Side-chain replacements in a minibinder against a Dabb family protein

The starting design is an 82-residue minibinder that rests two helices and its tail against a mostly helical surface of a Dabb family protein from Anaerolineae. All structures and binding effects here are computed predictions, and experiments might show something different.

Target: MIRHVVLLKFKPEASAAERDDLVKMLGQLAHDVETVRELSVGVDFDGSARACDLALIVDFDDREGLNTYAVHPMHIPVKKRIGELCEGVYVVDYELA

Starting design: SLPDISIENFTDGTKEMVVREARNLIAELRGSGDRRKRILADFTNMEMEKGIRRDRQGDPTAMFEFYKFLRDVFPVVDMPNI

Modelled complex:
């Protein structure tokens, strides 16, 4: 099992509607990408000095599932939108026991 | 990269250019030592063949839809993992 963890920071100019739409787009990846086993998306509620704005956690059976996800046609427009709306993107990939 | 082309200016010559650029990108991606780039090449080829098939079947938007997909592929080829 592979866990893919992403933390995002929005650009200041990203509107509330644009932020909400991106969260929905990220959630839809669980239905659109066949190699996704589990997906969680959540918005930060605390807003501390160290906080990012949202987290995405995606689980795959193996590294090949992650590789397929990374370049999947349904994921490409989402990656483009992240680039437009976000100023911070931070990623950790690790194996689950 | 591909030029910005409106649907009104999307001619048969434009379709030929889009297929040529897609085939060049697919070949470049397949020639890399990168597994994700090879998978992307396979997906891009599938989308190209789908676009060509639907165009031949009389769908007037098929190749324009493939052009839009292909425009999105170029900037993400070297993007960090997201």
């Amino acid at each position: 099992m592979i866990r893919h963890v992403v933390l995002l920071k929005f650009k200041p100019e990203a509107s509330a509607a644009e932020r909400d739409d991106l969260v929905k787009m990220l959630g839809q990846l669980a239905h659109d990408v066949e190699t996704v086993r589990e997906l969680s998306v959540g918005v930060d509620f605390d807003g501390s000095a160290r906080a990012c704005d949202l987290a995405l956690i995606v689980d795959f059976d193996d590294r090949e599932g992650l590789n397929t996800y990374a370049v999947h046609p349904m994921h490409i427009p989402v990656k483009k939108r992240i680039g437009e709306l976000c100023e911070g993107v931070y990623v950790v990939d690790y194996e689950l026991a | 990269s591909l030029p910005d082309i409106s649907i009104e200016n999307f001619t048969d010559g434009t379709k030929e250019m889009v297929v040529r650029e897609a085939r060049n990108l697919i070949a470049e991606l397949r020639g890399s030592g990168d597994r994700r780039k090879r998978i992307l090449a396979d997906f891009t080829n599938m989308e190209m063949e789908k676009g060509i098939r639907r165009d031949r079947q009389g769908d007037p938007t098929a190749m324009f839809e493939f052009y839009k997909f292909l425009r999105d592929v170029f900037p993400v080829v070297d993007m960090p993992n997201i």

The binder's helix 2 runs along the target from E64 to P73, helix 3 meets target P73, I76 and K80, and the tail reaches target H4, I82 and V89. Each variant makes replacements in the running best, initially this binder.

1. Problem: Binder R35 forms a salt bridge with target E64, F43 covers target T68, V71, H72 and P73, and F69 touches target P73 and I76. What does R35H/F43L/F69I do? Solution: It is predicted to diminish binding. H35 hydrogen-bonds to target E64, L43 keeps only target H72 and P73, and I69 just grazes that proline. Reduced coverage and lost salt bridges to target E64 and K80 may all contribute.

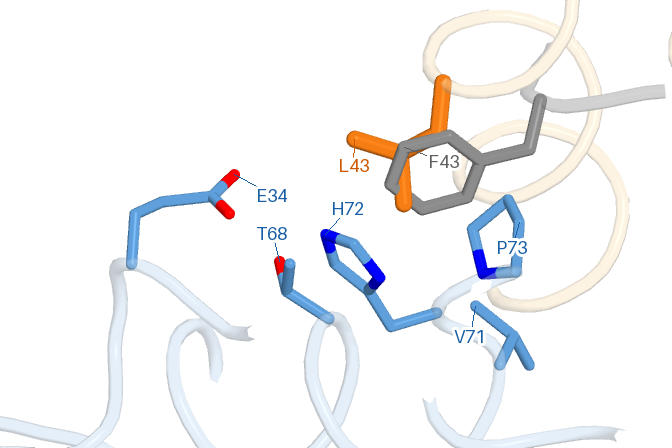
F43L beside target E34, T68, V71, H72 and P73, with the old side chain gray, the new one orange and target residues blue. Only one of the repeated predictions is pictured each time, with dashes for its possible hydrogen bonds; the text follows the consensus of the predictions, so the two can differ.

2. Problem: Binder F43 and F69 share target P73, while V73 brushes target I76. How does F43D/F69L/V73P fare? Solution: Predicted binding diminishes sharply, and the binder cannot be placed reliably. Aspartate may be costly to bury, and proline may distort helix 3.

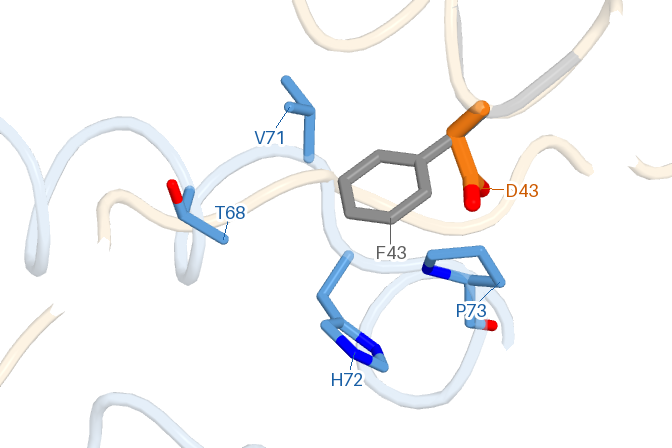
F43D, overlaid on the earlier pose, with target T68, V71, H72 and P73.

3. Problem: Binder I7, in a loop, has no lasting target contact, and F69 lies against target P73 and I76. What follows from I7F/F69Y? Solution: A boost in binding is predicted, making this the running best. Binder Y69 keeps both contacts, F7 gains none, and E47 now reaches target P73. Helix 2 may sit better, though neither replacement can be credited alone.

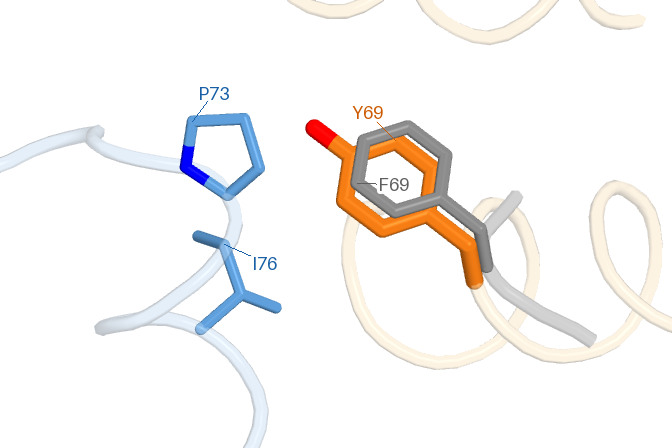
F69Y with target P73 and I76.

4. Problem: In helix 2, R36 hydrogen-bonds to target N67 and touches target A70, while L40 meets target V71. What about R36E/L40M? Solution: The pair is predicted to diminish binding greatly. No dependable arrangement emerges; the charge reversal, the more flexible methionine or both could be responsible.

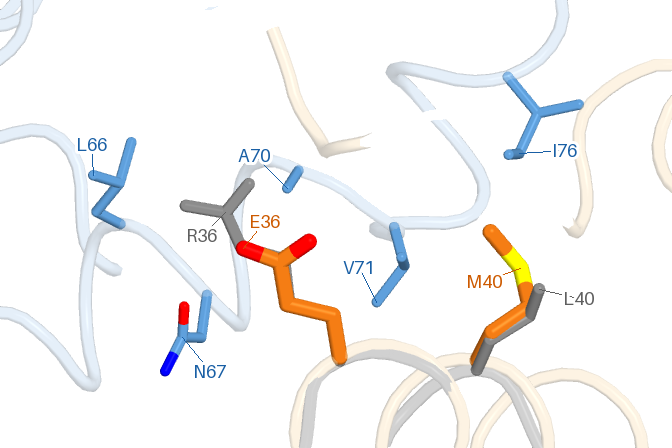
R36E/L40M, overlaid on the earlier pose, with target L66, N67, A70, V71 and I76.

5. Problem: Binder I39 touches target N67, T68 and V71, sharing the last two with F43. What does I39Y/F43S bring? Solution: Modelled binding diminishes. Y39 loses target T68, and S43 holds only target V71, hydrogen-bonding to its backbone. The binder's arginines also release target E64 and N67. New helix 3 contacts with target P77 and K80 apparently cannot compensate.

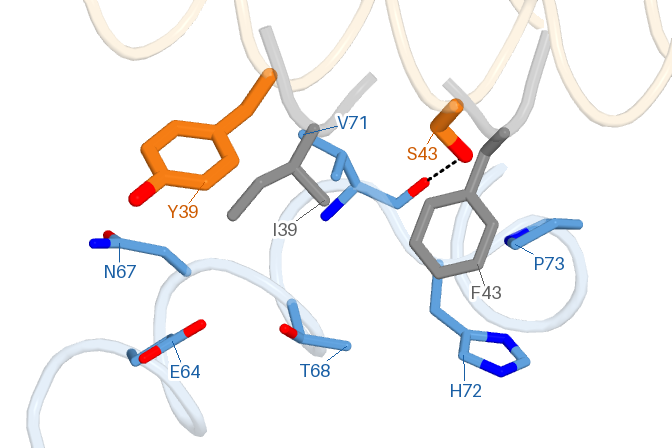
I39Y/F43S with target E64, N67, T68, V71, H72 and P73.

6. Problem: Binder R35 and D72 form salt bridges with target E64 and K80, respectively. What happens with R35K/D72H? Solution: Binding is expected to diminish steeply. K35 scarcely reaches target E64 and N67, while binder H72 leans on target I76, P77 and K80. Losing both bridges probably hurts, but variant 1 loses them at less cost, so this explanation is incomplete.

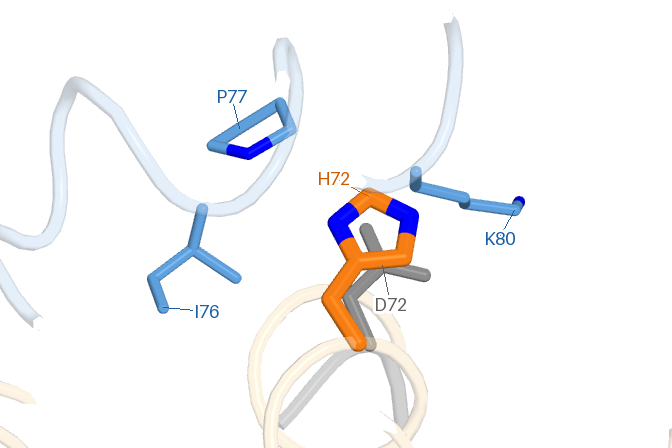
D72H with target I76, P77 and K80.

7. Problem: The binder's terminal I82 touches target I82 and makes backbone hydrogen bonds to target H4 and H75. How does I82V compare? Solution: Predicted binding is essentially unchanged, and the running best stays. V82 meets target V6, K79 and I82, its backbone bonding to target Y69. Elsewhere, contacts are lost at target P73 and I76 and gained at K80, so the changes may cancel.

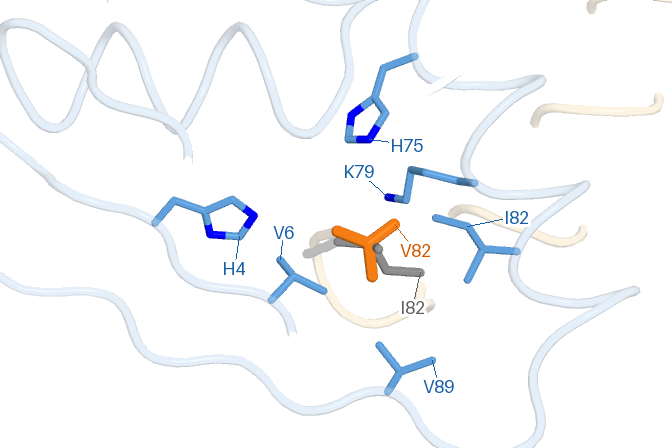
I82V with target H4, V6, H75, K79, I82 and V89.

8. Problem: Binder I39 rests on target N67, T68 and V71. What is the effect of I39V? Solution: This replacement greatly diminishes predicted binding and leaves the binder's placement uncertain. Valine is only one carbon smaller, suggesting that this position needs enough reach to meet the target helix.

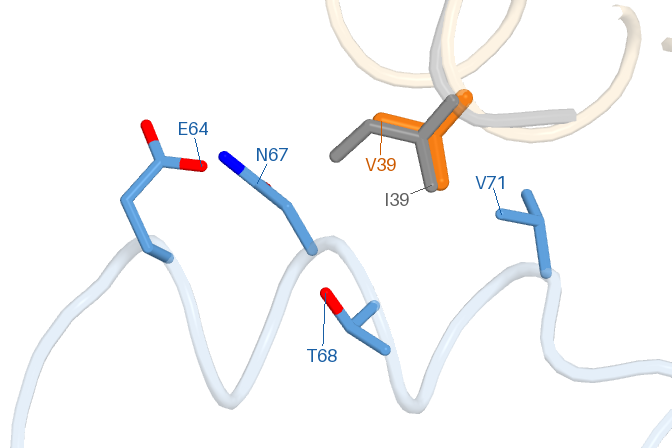
I39V with target E64, N67, T68 and V71.

9. Problem: Binder P75, in helix 3, makes no consistent target contact. What does P75V do? Solution: It boosts predicted binding and joins the running best. V75 only skims target K80, but neighbouring V76 now packs against that lysine. Removing proline restores a backbone amide hydrogen, which may steady the helix.

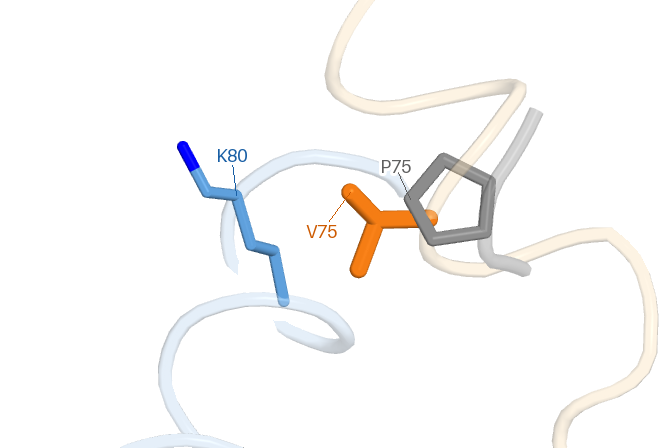
P75V with target K80.

10. Problem: Binder R35 and R36 engage target E64, N67 and A70, while its I82 touches target I82 and V89. What comes of R35W/R36M/I82A? Solution: Computed binding diminishes greatly, with no trustworthy pose. Removing both arginines while shrinking the terminal side chain plausibly loosens two separate anchors.

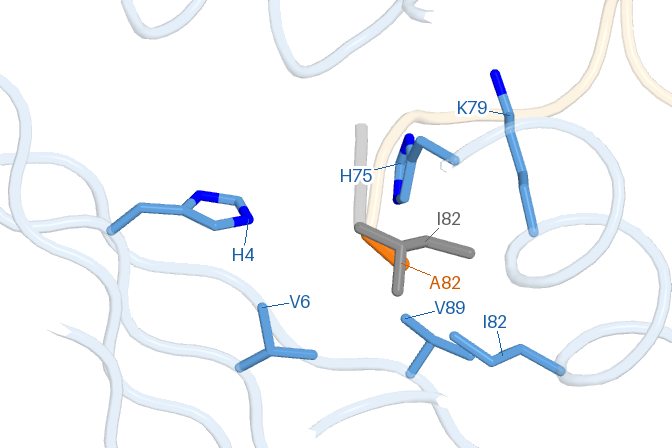
I82A with target H4, V6, H75, K79, I82 and V89.

11. Problem: Binder I39 now touches target N67 and V71, E47 meets target P73, and N81 meets target A70. How does I39A/E47Q/N81Q fare? Solution: The prediction is for severely diminished binding, without a clear docking position. Shortening residue 39 could suffice, given variant 8, although the glutamines may contribute.

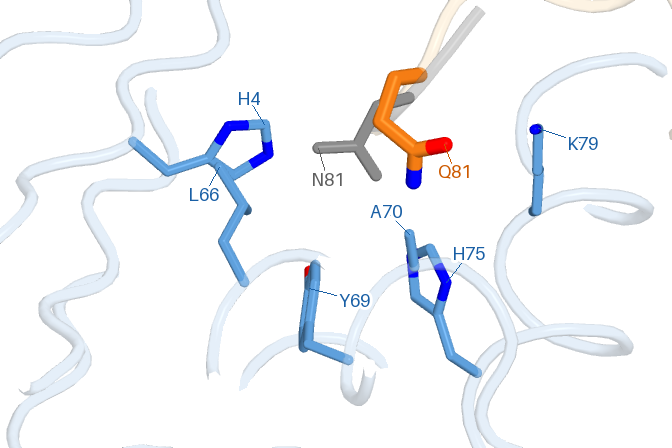
N81Q with target H4, L66, Y69, A70, H75 and K79.

12. Problem: Binder T61 and F74, in helix 3, lack stable target contacts; its I82 touches target I82 and V89 and bonds through its backbone to target Y69 and H75. What about T61V/F74I/I82V? Solution: Together they are predicted to boost binding, giving a new running best. V82 bonds to target H4 and Y69 and touches target K79 and I82, while binder V73 gains target I76. Since I82V alone is neutral in variant 7, the helix replacements may help through internal packing.

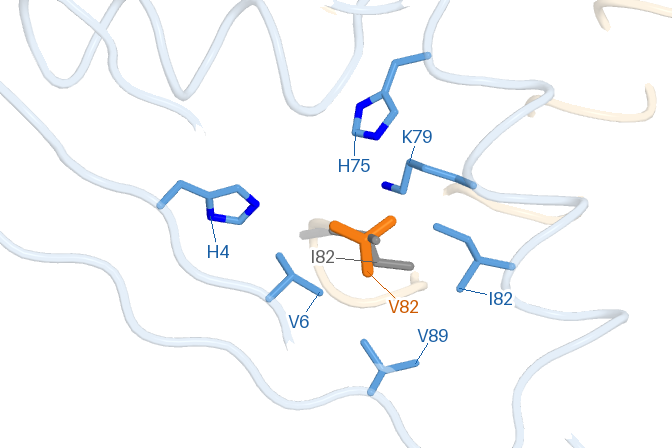
I82V with target H4, V6, H75, K79, I82 and V89.

13. Problem: Binder L40 sits against target V71, and P80 in the tail grazes target K79. What follows from L40E/P80D? Solution: Expected binding diminishes drastically, and no reliable complex results. A charge facing the target's nonpolar V71 is a likely cause, though P80D is not tested separately.

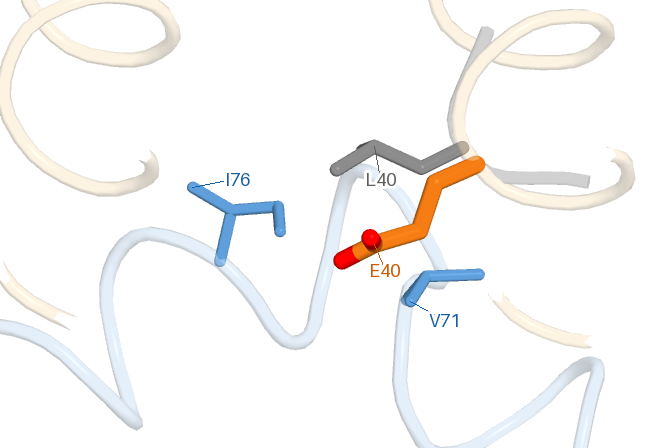
L40E, overlaid on the earlier pose, with target V71 and I76.

14. Problem: Binder Y69 covers target P73 and I76, and V82 touches target K79 and I82. What does Y69F/V82I do? Solution: Restoring these starting residues diminishes predicted binding. F69 keeps the same partners, but binder I82 trades target K79 for V89 and loses its bond to target Y69. Binder E47, V73 and N81 also lose contacts, suggesting a looser overall fit.

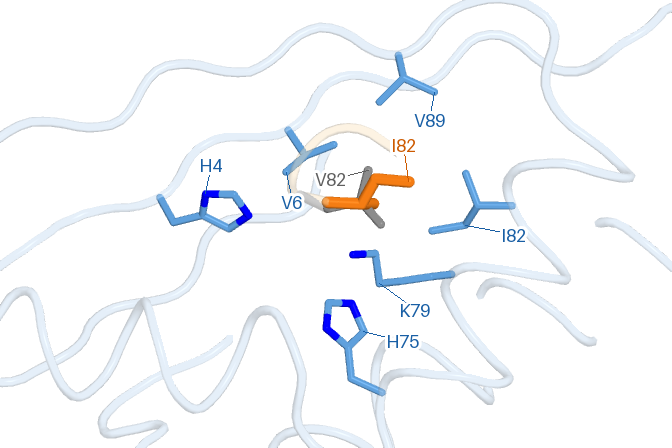
V82I with target H4, V6, H75, K79, I82 and V89.

15. Problem: Binder E47, in helix 2, lies against target P73. How does E47R compare? Solution: Modelled binding holds about level, so the replacement is not kept. R47 touches the same proline, suggesting that the side chain's carbon stem matters more here than its charge.

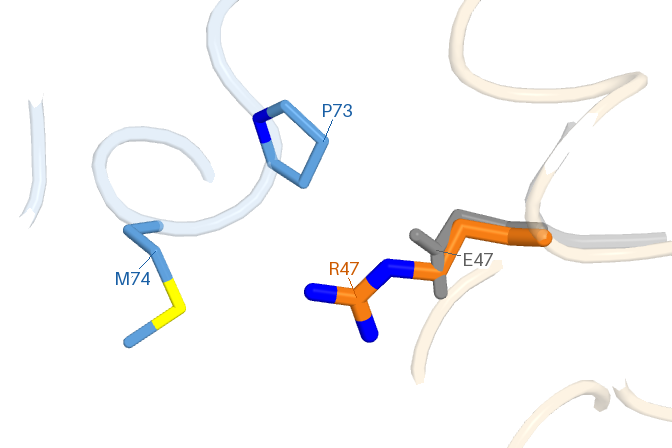
E47R with target P73 and M74.

16. Problem: Binder F43 spans target T68, V71, H72 and P73. What happens with F43W? Solution: Binding is predicted to diminish sharply. W43 retains only target P73, and binder E47 and V73 lose their contacts. The larger ring probably cannot settle where phenylalanine does.

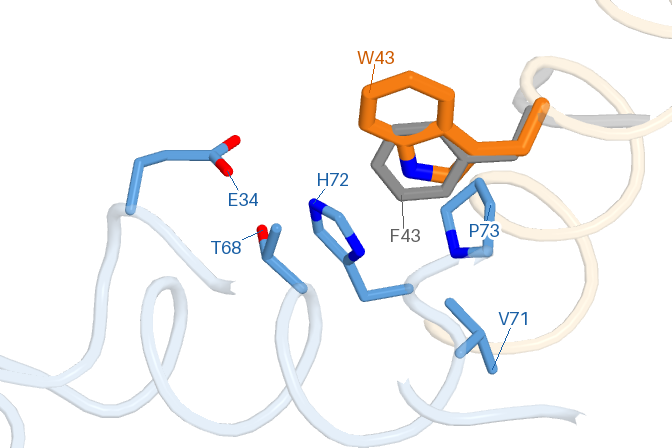
F43W with target E34, T68, V71, H72 and P73.

17. Problem: Binder V76 touches target I76, K79 and K80, N81 meets target A70, and V82 engages target H4, Y69, K79 and I82. What does V76Q/N81M/V82N bring? Solution: Predicted binding diminishes. Q76 hydrogen-bonds to the backbone of target I76 but loses target K80, M81 keeps target A70, and N82 retains only target K79. The tail's lost hydrogen bonds and nonpolar packing may outweigh the new bond.

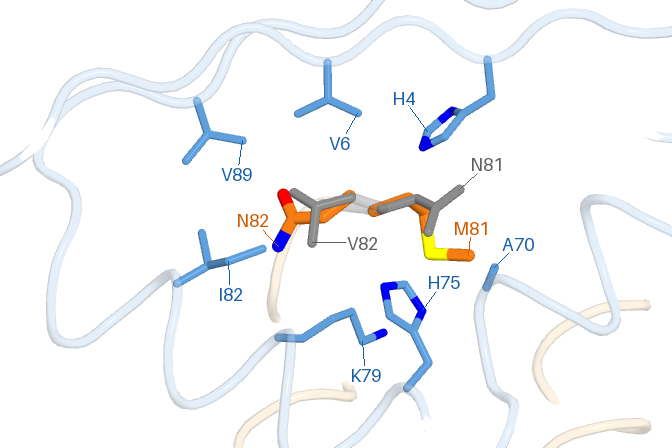
N81M/V82N with target H4, V6, A70, H75, K79, I82 and V89.

The best design overall is variant 12, carrying I7F/T61V/F69Y/F74I/P75V/I82V. Its interface is modelled with confidence, and these replacements together are predicted to boost binding greatly over the start.

Final design: SLPDISFENFTDGTKEMVVREARNLIAELRGSGDRRKRILADFTNMEMEKGIRRDRQGDPVAMFEFYKYLRDVIVVVDMPNV

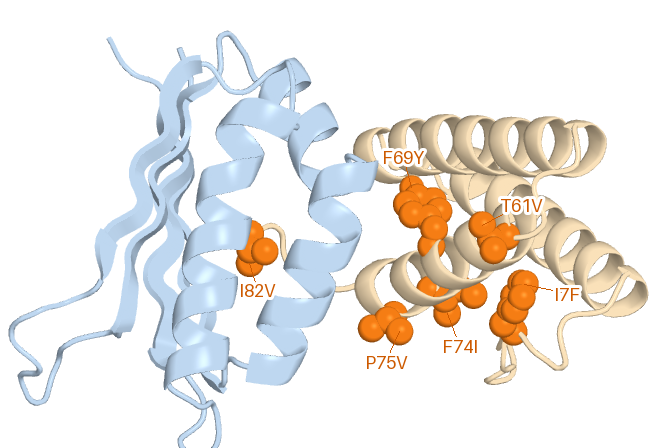
The final complex, with the target pale blue, the binder pale orange and side chains that differ from the start as orange spheres.

What does this target want from a binder? The predictions favor a closely sized nonpolar patch on helix 2, with I39, L40 and F43 around target V71, flanked by R35 and R36 for target E64 and N67. On helix 3, they favor an aromatic residue at 69, here tyrosine, over target P73 and I76, aspartate at 72 opposite target K80, and valines at 73 and 76 against target I76. At the tail, they favor a nonpolar residue such as V82, whose backbone can reach target H4 and Y69. Binder position 47 tolerates either charge.

The clearest things to avoid in the binder are a shorter side chain at 39, tryptophan at 43 and proline at 75. Judging only from combined replacements, the predictions also disfavor giving up the arginines, shrinking residue 43, or placing acidic side chains in the nonpolar patch.